Target, the HTH-type transcriptional regulator Mce2R from Micromonosporaceae: MPWATLPGMAFVPVTRASVSDLVFGQLRDAIVSGTYRTDDTLPGERELATTFQVNRHAVREALRRLQQLGLVRISQGGATRVLNWRVHAGLDLALSLVRSGDVLPVATLVRDMMDMRACIGVDAARLCARRADDAARRRIVRAVEEFADLAPDLTAMGEANIAVWRLILDGCGNTAYLLAFNSLVAGALAVAEVPPQRRATELLDVTGHRRLASAIADGRDVEAAEEARSLLTAALTAPTRKDSRA

Starting nanobody (VHH): QVQLQESGGGLVQAGGSLRLSCTTSGRTDNIRLDSWFRQAPGEEREFVGAITRSGRTEYYADSVKGRFTISRDNAKNTFYLQMNSLKTEDTAVYYCAAWVYNPDAKQKFKFYWGQGTQVTVSS

Structure prediction before any mutation:
């Protein structure tokens, strides 16, 4: 099991998809890979339907999805122009590529999403320590103890860990962090079905989770951020990420 | 240029199973999709299923979802269509096809087609 012995490697299951998803995925990948370049005009709906041997409704649906991702712009005359995705696309493109893309290494995308998860989670822990009400602080302490009681059942711990972090994100009072974290969980952890064994260093650090919960309960925001950083970067520790020269 | 050759067609009773094979040759490194289509008499060719070159994504028409499975064997340059729970409506000529990127052409992508293999499902 290569991914079970190589920390940071993602396992990506086979995705089953519709005919409209086929058109969407192939055009998305062609744009991201540079096969269709910025400012190219895609073939029209009728020509694409002939090319893919699909009905025009499936093509129309695929083109609207590409526009929603920031990969194309559809003009009033129906011409579809390719956009520079590095300028116009957002996080939902990365989620789409992890789910079904063939043009970027999935492990790289998952790693980048885990880095973002850590960034958001660290600051969410800090804000939660400052902003959560007493009831939220008590819920977090209880959730960490319930999580700790599941050790060493990594599968159960993985699910309980997500519940702990949702409580922290709720308590942090930043709606943007909560929504971004939900997307990162859906993409990096849920869709890729990253097995709990890949996160074992993070999950089995029960003492670290208790220190995090204690810091939040006591309003110790700097310590909460430090404990969160230690926990959330544990799955990424080999190699260490160095960004100090940016 | 990609050449494709189907095999494995034949006669089977309803409820039965059949596995089609498609061997690819030529410039196979530019293939993006390995695909199956079918055409019943008097009807237009219709999509059946496809698999990406990585194997990460499989696509199926609604009429065959759950009954048909596409797969590939990279070592043999061959991909397959496993057809289970066959119905008389599945009777058709089955074509394998490859969707190929051609950087030297005006049209960047083109399907290359096999010659077809007959599948007949009797009641």
């Amino acid at each position: 099991m290569p991914w079970a012995t190589l920390p940071g490697m993602a396992f990506v299951p086979v995705t089953r998809a519709s005919v409209s998803d086929l058109v969407f995925g192939q055009l998305r990948d062609a744009i991201v890979s540079g096969t269709y370049r910025t400012d190219d005009t895609l073939p029209g709906e009728r020509e694409l339907a002939t090319t893919f041997q699909v009905n025009r409704h499936a093509v129309r649906e695929a083109l609207r999805r590409l526009q929603q991702l920031g990969l194309v712009r559809i003009s009033q005359g129906g011409a579809t122009r390719v956009l520079n995705w590095r300028v116009h696309a957002g996080l939902d493109l990365a989620l789409s590529l992890v789910r079904s893309g063939d043009v970027l290494p999935v492990a790289t995308l998952v790693r980048d999403m885990m880095d973002m998860r850590a960034c958001i989670g660290v600051d969410a822990a800090r804000l939660c320590a400052r902003r959560a009400d007493d009831a939220a602080r008590r819920r977090i302490v209880r959730a960490v103890e319930e999580f700790a009681d599941l050790a060493p059942d990594l599968t159960a711990m993985g699910e309980a860990n997500i519940a702990v972090w949702r409580l922290i994100l709720d308590g942090c009072g930043n709606t943007a962090y909560l929504l971004a974290f939900n997307s990162l969980v859906a993409g990096a952890l849920a869709v890729a079905e990253v097995p709990p064994q890949r996160r074992a260093t993070e999950l089995l650090d029960v003492t670290g989770h208790r220190r995090l919960a204690s810091a939040i309960a006591d309003g110790r925001d700097v310590e909460a951020a430090e404990e969160a950083r230690s926990l959330l970067t544990a799955a990424l520790t080999a190699p260490t990420r160095k960004d100090s020269r940016a | 240029q990609v050449q494709l050759q189907e095999s494995g067609g034949g006669l089977v009773q309803a409820g039965g199973s059949l596995r089609l094979s498609c061997t690819t040759s030529g410039r196979t490194d530019n293939i993006r999709l390995d695909s199956w289509f079918r055409q019943a008499p008097g009807e237009e060719r219709e999509f059946v299923g496809a698999i990406t070159r990585s194997g990460r994504t499989e696509y199926y028409a609604d009429s065959v979802k759950g009954r048909f499975t596409i797969s590939r064997d990279n070592a043999k340059n061959t991909f397959y269509l496993q057809m289970n729970s066959l119905k008389t409506e599945d009777t058709a000529v089955y074509y394998c096809a490859a969707w190929v990127y051609n950087p030297d052409a005006k049209q960047k992508f083109k399907f290359y087609w096999g010659q077809g293999t007959q599948v007949t499902v009797s009641s």

The site has two parts. The binder's CDR2 meets target loops around Thr15 and Asp102, while CDR1, CDR3 and several framework residues cover a largely helical face bearing target Leu22, Gln26, Ala30 and Phe52.

Every structure and outcome here is a computed prediction, not a laboratory measurement. Numbering runs sequentially along each chain rather than by an antibody scheme. All mutations are in the binder, and each variant is built on and compared with the reference, the best design so far.

## Variant 1: R56S

Q: In CDR2, Arg56 hydrogen-bonds to the target backbone at Thr15, Val98, Arg99 and Gly101. What does R56S do?

A: It is predicted to weaken binding greatly, so the starting design remains the reference. No reliable pose emerges. Serine probably lacks arginine's reach and its ability to donate several hydrogen bonds at once.

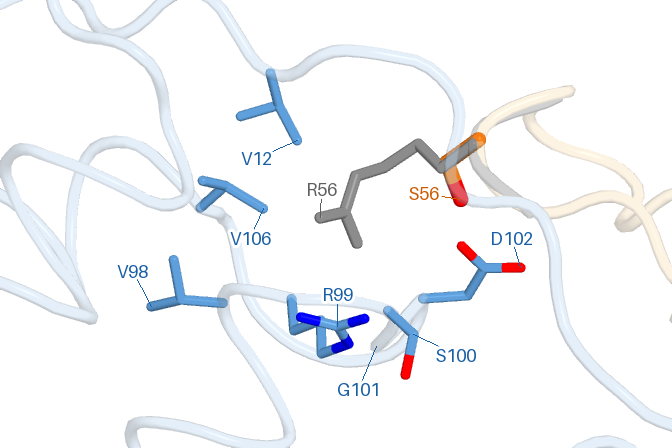
R56S overlaid on the reference pose near target Val98 to Asp102, with the old side chain gray, the new one orange and target residues blue. The close-ups each come from a single predicted structure, whose polar contacts are dashed; some don't hold up in repeat predictions, and the text doesn't count them.

## Variant 2: Y101L

Q: Tyr101 in CDR3 rests against target Thr35. How does Y101L fare?

A: This mutation is predicted to strengthen binding and is carried forward. Leu101 still meets target Thr35, while binder Lys108 gains target Tyr36 and the binder's Phe109 and Phe111 contacts rearrange. A smaller side chain may let CDR3 settle better.

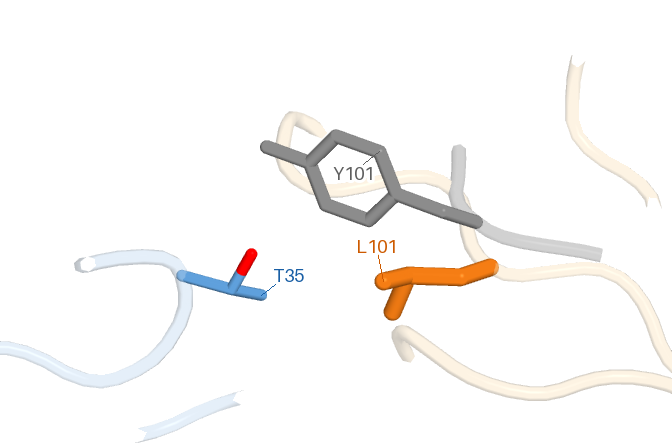
Y101L beside target Thr35.

## Variant 3: R56S+T57Y

Q: Arg56 now bonds to the backbone of target Val98 and Gly101, and its neighbour Thr57 grazes target Ser100. What follows from R56S+T57Y?

A: The pair is predicted to weaken binding and is dropped. Tyr57 lies against target Thr15 and Ser100, but Ser56 only brushes Thr15. The added packing apparently cannot replace arginine's bonds.

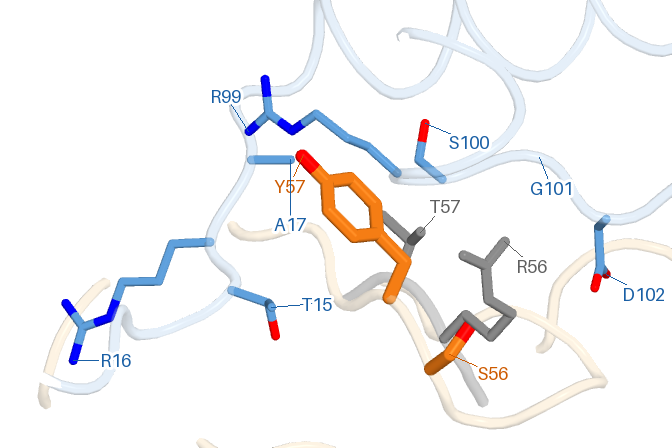
R56S+T57Y near target Thr15, Ser100 and Gly101.

## Variant 4: S54V+F109Y

Q: Ser54 in CDR2 hydrogen-bonds to target Asp102, and Phe109 in CDR3 contacts target Tyr36 and Thr51. What about S54V+F109Y?

A: Binding is predicted to weaken sharply, and the reference stands. There is no dependable pose to inspect. Valine removes a hydroxyl beside an acid, and tyrosine adds one in a fairly nonpolar spot; either could be responsible.

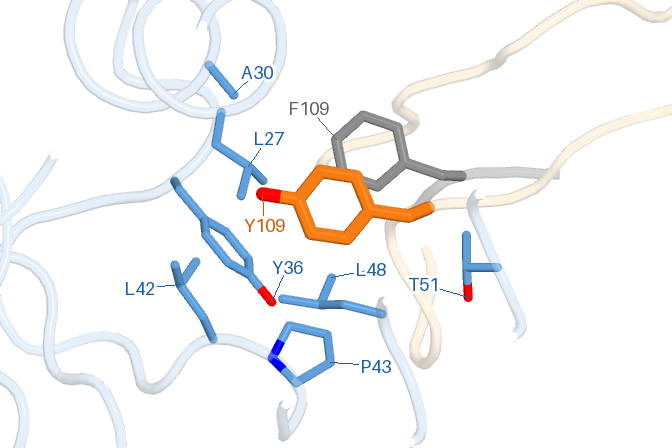
F109Y among target Leu27, Ala30, Tyr36 and Thr51.

## Variant 5: S54N

Q: How does S54N, which swaps the hydroxyl facing target Asp102 for an amide, compare?

A: Predicted binding is essentially unchanged, so serine stays. Asn54 keeps a hydrogen bond to target Asp102 and also leans on it, suggesting that both polar groups do the same job.

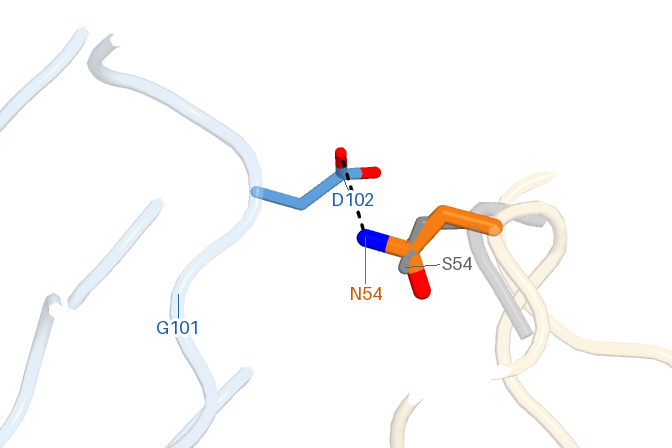
S54N beside target Gly101 and Asp102.

## Variant 6: R56S+T57S

Q: R56S+T57S shortens both the arginine bonded to target Val98 and Gly101 and the threonine near target Ser100. What is the effect?

A: It is predicted to weaken binding and is not kept. Ser56 hydrogen-bonds to target Asp102, and Ser57 hardly reaches target Ser100. The new bond seems a poor substitute for holding the target backbone.

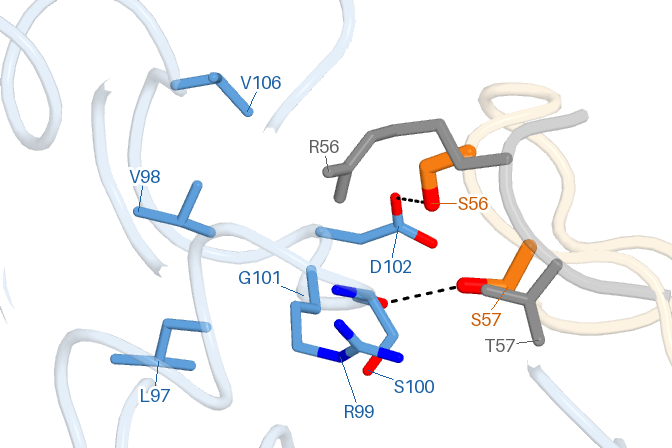
R56S+T57S near target Val98, Ser100 and Asp102.

## Variant 7: R56S+T57E

Q: The same two binder residues face target Val98, Ser100 and Gly101. What if R56S+T57E places an acid there?

A: The reference holds, because these mutations are predicted to weaken binding. Ser56 bonds to target Asp102 and the Ser100 backbone, and Glu57 rests on that serine. Losing a positive charge and adding a negative one near target Asp102 may contribute.

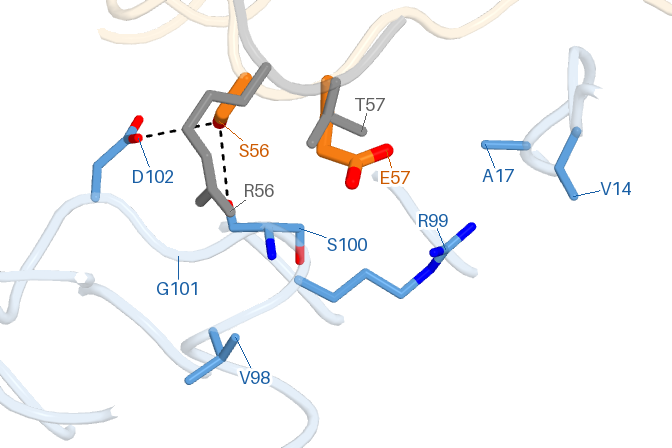
R56S+T57E near target Arg99, Ser100 and Asp102.

## Variant 8: R56S+T57I

Q: R56S+T57I replaces the backbone-binding arginine and makes the residue skimming target Ser100 hydrophobic. How does it do?

A: It too is predicted to weaken binding and is set aside. Ile57 sits against target Ser100, while Ser56 scarcely meets target Asp102. With varied residues at 57 giving similar results, the missing arginine is the likeliest cause.

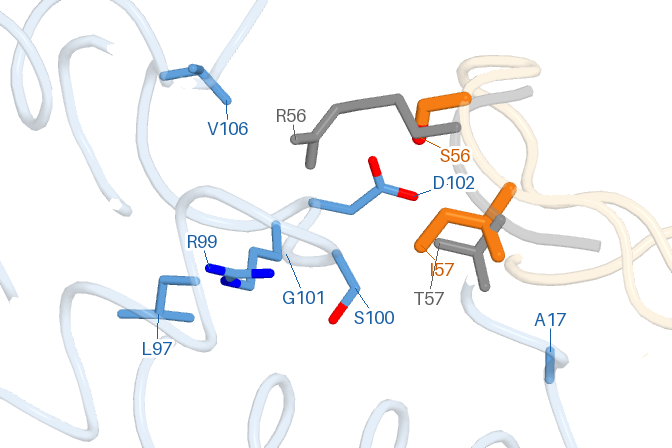
R56S+T57I near target Ser100, Gly101 and Asp102.

## Variant 9: R32T+S54R

Q: Arg32 in CDR1 lightly touches target Gln26, and Ser54 bonds to target Asp102. What does R32T+S54R bring?

A: Together they are predicted to strengthen binding, giving a new reference. Thr32 hydrogen-bonds to target Gln26, and Arg54 lies along target Asp102, with hydrogen bonds involving their backbones. Binder Gln107 also gains a bond to target Glu47. Both mutations plausibly improve the polar fit, but their contributions cannot be separated.

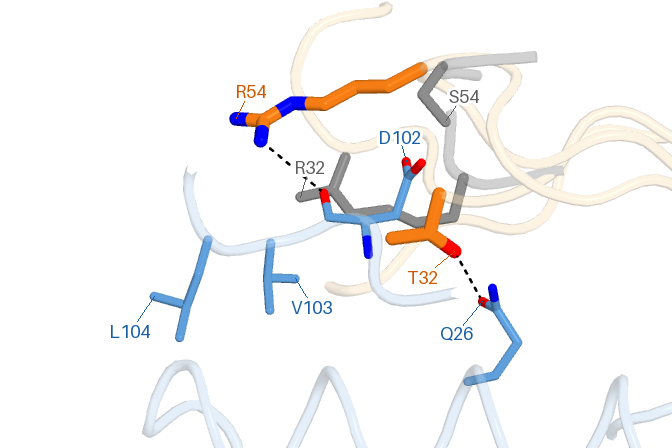
R32T+S54R with target Gln26, Asp102 and Val103.

## Variant 10: Y59E+W99Y

Q: Tyr59 in CDR2 covers target Ala17, Asp21 and Leu22, while Trp99 in CDR3 covers target Leu22, Gln26 and Phe52. What happens with Y59E+W99Y?

A: Binding is predicted to weaken, and neither mutation is retained. The pose moves, with Glu59 touching target Leu22 but lying close to Asp21. Tyr99 loses target Leu22 and bonds to the Phe52 backbone. Repulsion between the two acids is a plausible cause, though it is not isolated.

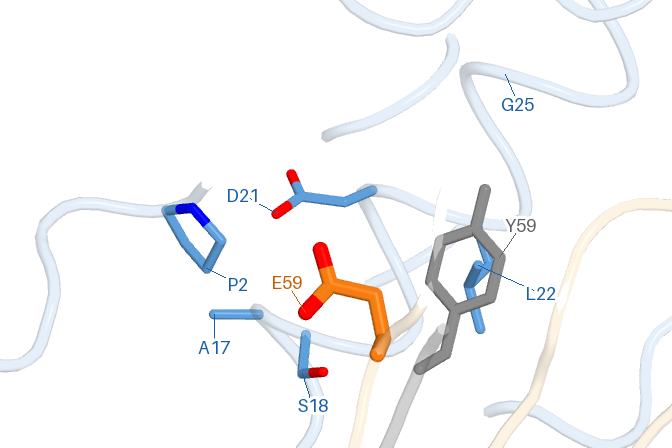
Y59E near target Ala17, Asp21 and Leu22.

## Variant 11: R54W

Q: Arg54 both contacts and hydrogen-bonds to target Asp102. Does R54W matter?

A: Predicted binding stays about level, and arginine remains. Trp54 keeps the packing and its own backbone bond to target Asp102, so a positive charge here appears unnecessary.

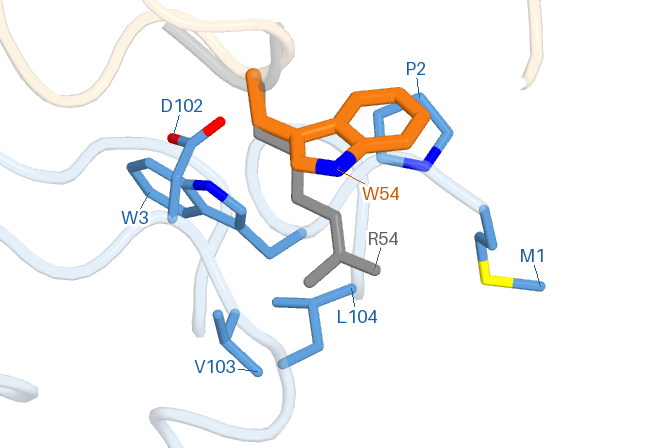
R54W near target Trp3, Asp102 and Leu104.

## Variant 12: Y59L

Q: Y59L exchanges the ring over target Ala17, Asp21 and Leu22 for a branched hydrocarbon. What results?

A: Little changes in predicted binding, so tyrosine stays. In a shifted pose, Leu59 meets target Ser18, Val19 and Leu22. Hydrophobic packing may suffice here, with gains and losses elsewhere roughly cancelling.

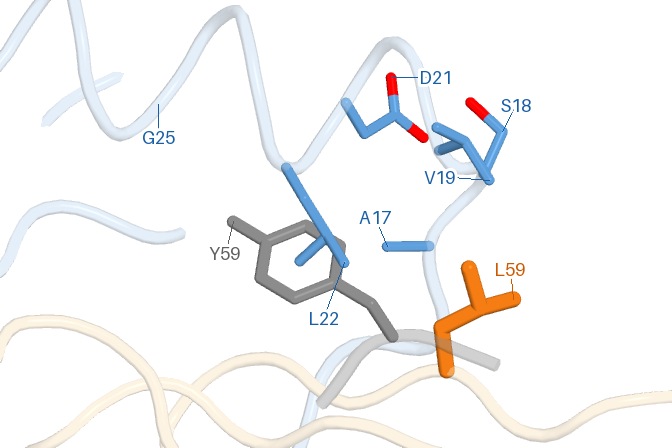
Y59L near target Ser18, Val19 and Leu22.

## Variant 13: A50S+L101G

Q: Ala50 in CDR2 just reaches target Leu22, and Leu101 rests on target Ala30 and Thr35. How does A50S+L101G compare?

A: It leaves predicted binding about the same and is not adopted. Ser50 and Gly101 make only marginal contact, but binder Pro103 picks up target Thr35 and Arg37, perhaps compensating for the leucine.

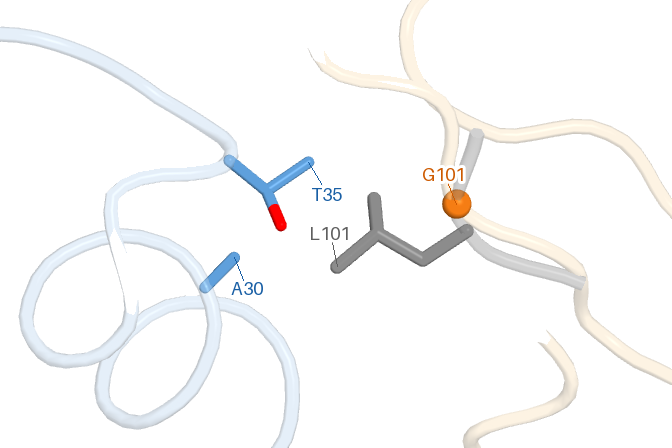
L101G beside target Ala30 and Thr35.

## Variant 14: R54K+F109R

Q: Arg54 engages target Asp102, and Phe109 now sits among target Gln26, Ala30, Tyr36 and Phe52. What does R54K+F109R do?

A: The pair is predicted to weaken binding severely and is discarded. No trustworthy pose is found. Since position 54 accepts several residues, a charge in Phe109's nonpolar niche is the stronger suspect, although it is not tested alone.

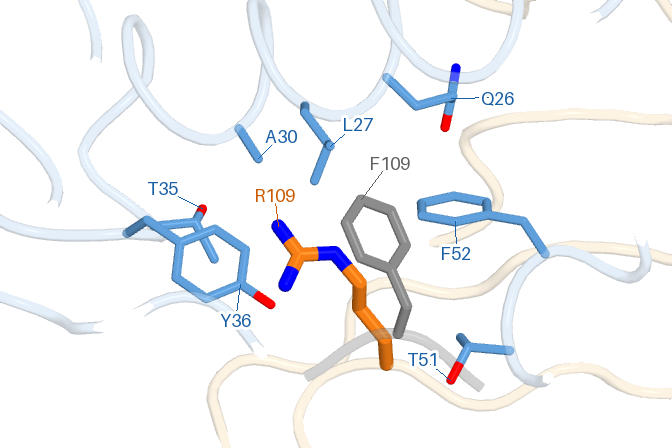
F109R overlaid on the reference pose among target Ala30, Tyr36 and Phe52.

## Variant 15: T52H

Q: Thr52 in CDR2 touches and hydrogen-bonds to target Asp102. What is the effect of T52H?

A: Histidine is predicted to weaken binding, so threonine stays. His52 still touches target Asp102 but bonds to the Ser100 backbone instead. The pose changes and binder Arg54 loses its hold on target Asp102, suggesting that the ring is too bulky.

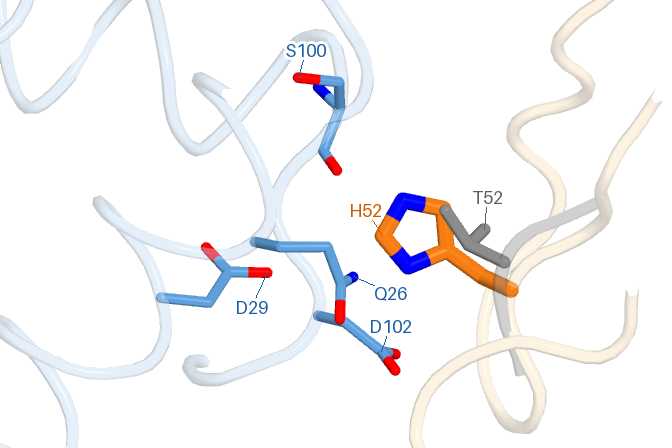
T52H near target Ser100 and Asp102.

## Variant 16: W99L

Q: Trp99 spans target Leu22, Gln26 and Phe52. How does W99L fare?

A: It is predicted to strengthen binding and becomes the reference. Leu99 keeps target Gln26 and Phe52 but gives up Leu22. The contacts do not explain the gain; leucine may simply fit more easily.

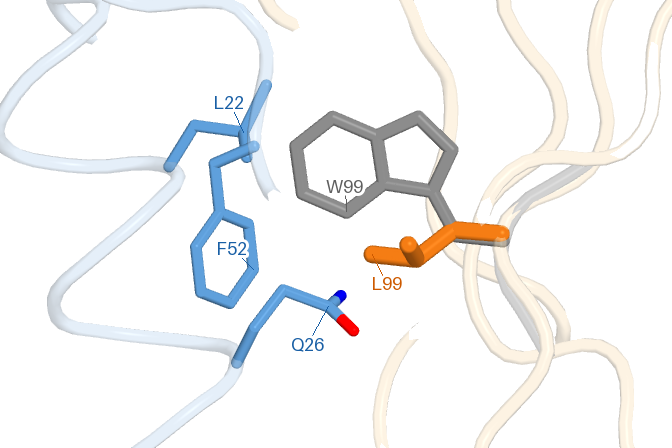
W99L among target Leu22, Gln26 and Phe52.

## Variant 17: G55A+L101Y

Q: Gly55 in CDR2 grazes target Asp102, while Leu101 contacts target Ala30 and Thr35. What comes of G55A+L101Y?

A: Binding is predicted to weaken greatly, and the reference is retained. Ala55 meets target Ser100 and bonds through its backbone to target Asp102, but binder Thr52 loses that aspartate and Arg56 loses its bond to target Val98. Tyr101 only skims target Thr35. The added methyl may disturb CDR2, and variant 2 suggests that tyrosine also carries a cost.

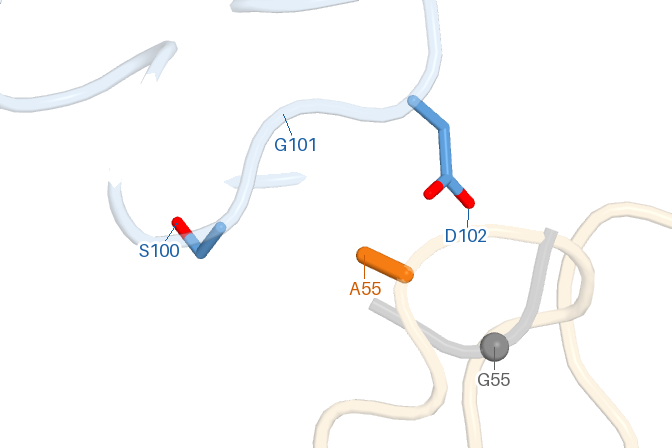
G55A beside target Ser100, Gly101 and Asp102.

## What this target wants

The best design is variant 16, carrying R32T+S54R+W99L+Y101L, which together are predicted to strengthen binding greatly over the start.

Its sequence: QVQLQESGGGLVQAGGSLRLSCTTSGRTDNITLDSWFRQAPGEEREFVGAITRRGRTEYYADSVKGRFTISRDNAKNTFYLQMNSLKTEDTAVYYCAALVLNPDAKQKFKFYWGQGTQVTVSS

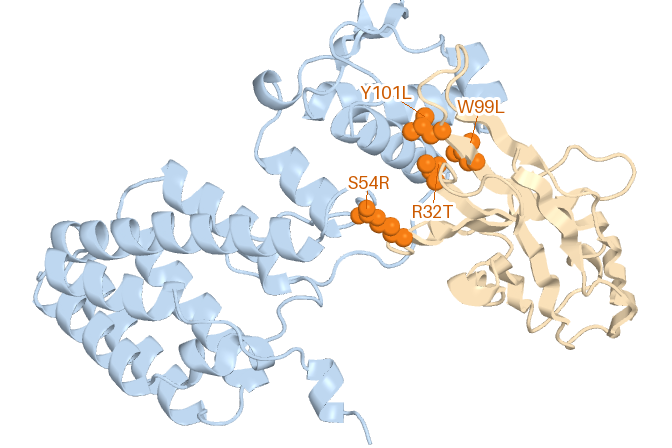
The final complex, with the target pale blue, the binder pale orange and side chains that differ from the start as orange spheres.

At the target loop around Asp102, the predictions favor a hydrogen-bonding CDR2. Binder Arg56, which reaches the target backbone, is the clearest preference, supported by a compact Thr52 and possibly Gly55. Position 54 is more permissive, with arginine and tryptophan performing alike.

On the helical face, they favor uncharged packing: binder Phe109 among target Ala30, Tyr36 and Phe52, tyrosine or leucine at 59 over target Leu22, and leucine rather than a large aromatic at 99 and 101. Binder Thr32 offers target Gln26 a short polar partner. Framework Phe37, Phe47 and Trp113 also make contact, but their importance is untested.

Above all, the predictions argue against serine at 56, and also against histidine at 52. On the less certain evidence of paired mutations, they disfavor an acid at 59 and a hydroxyl or charge at 109.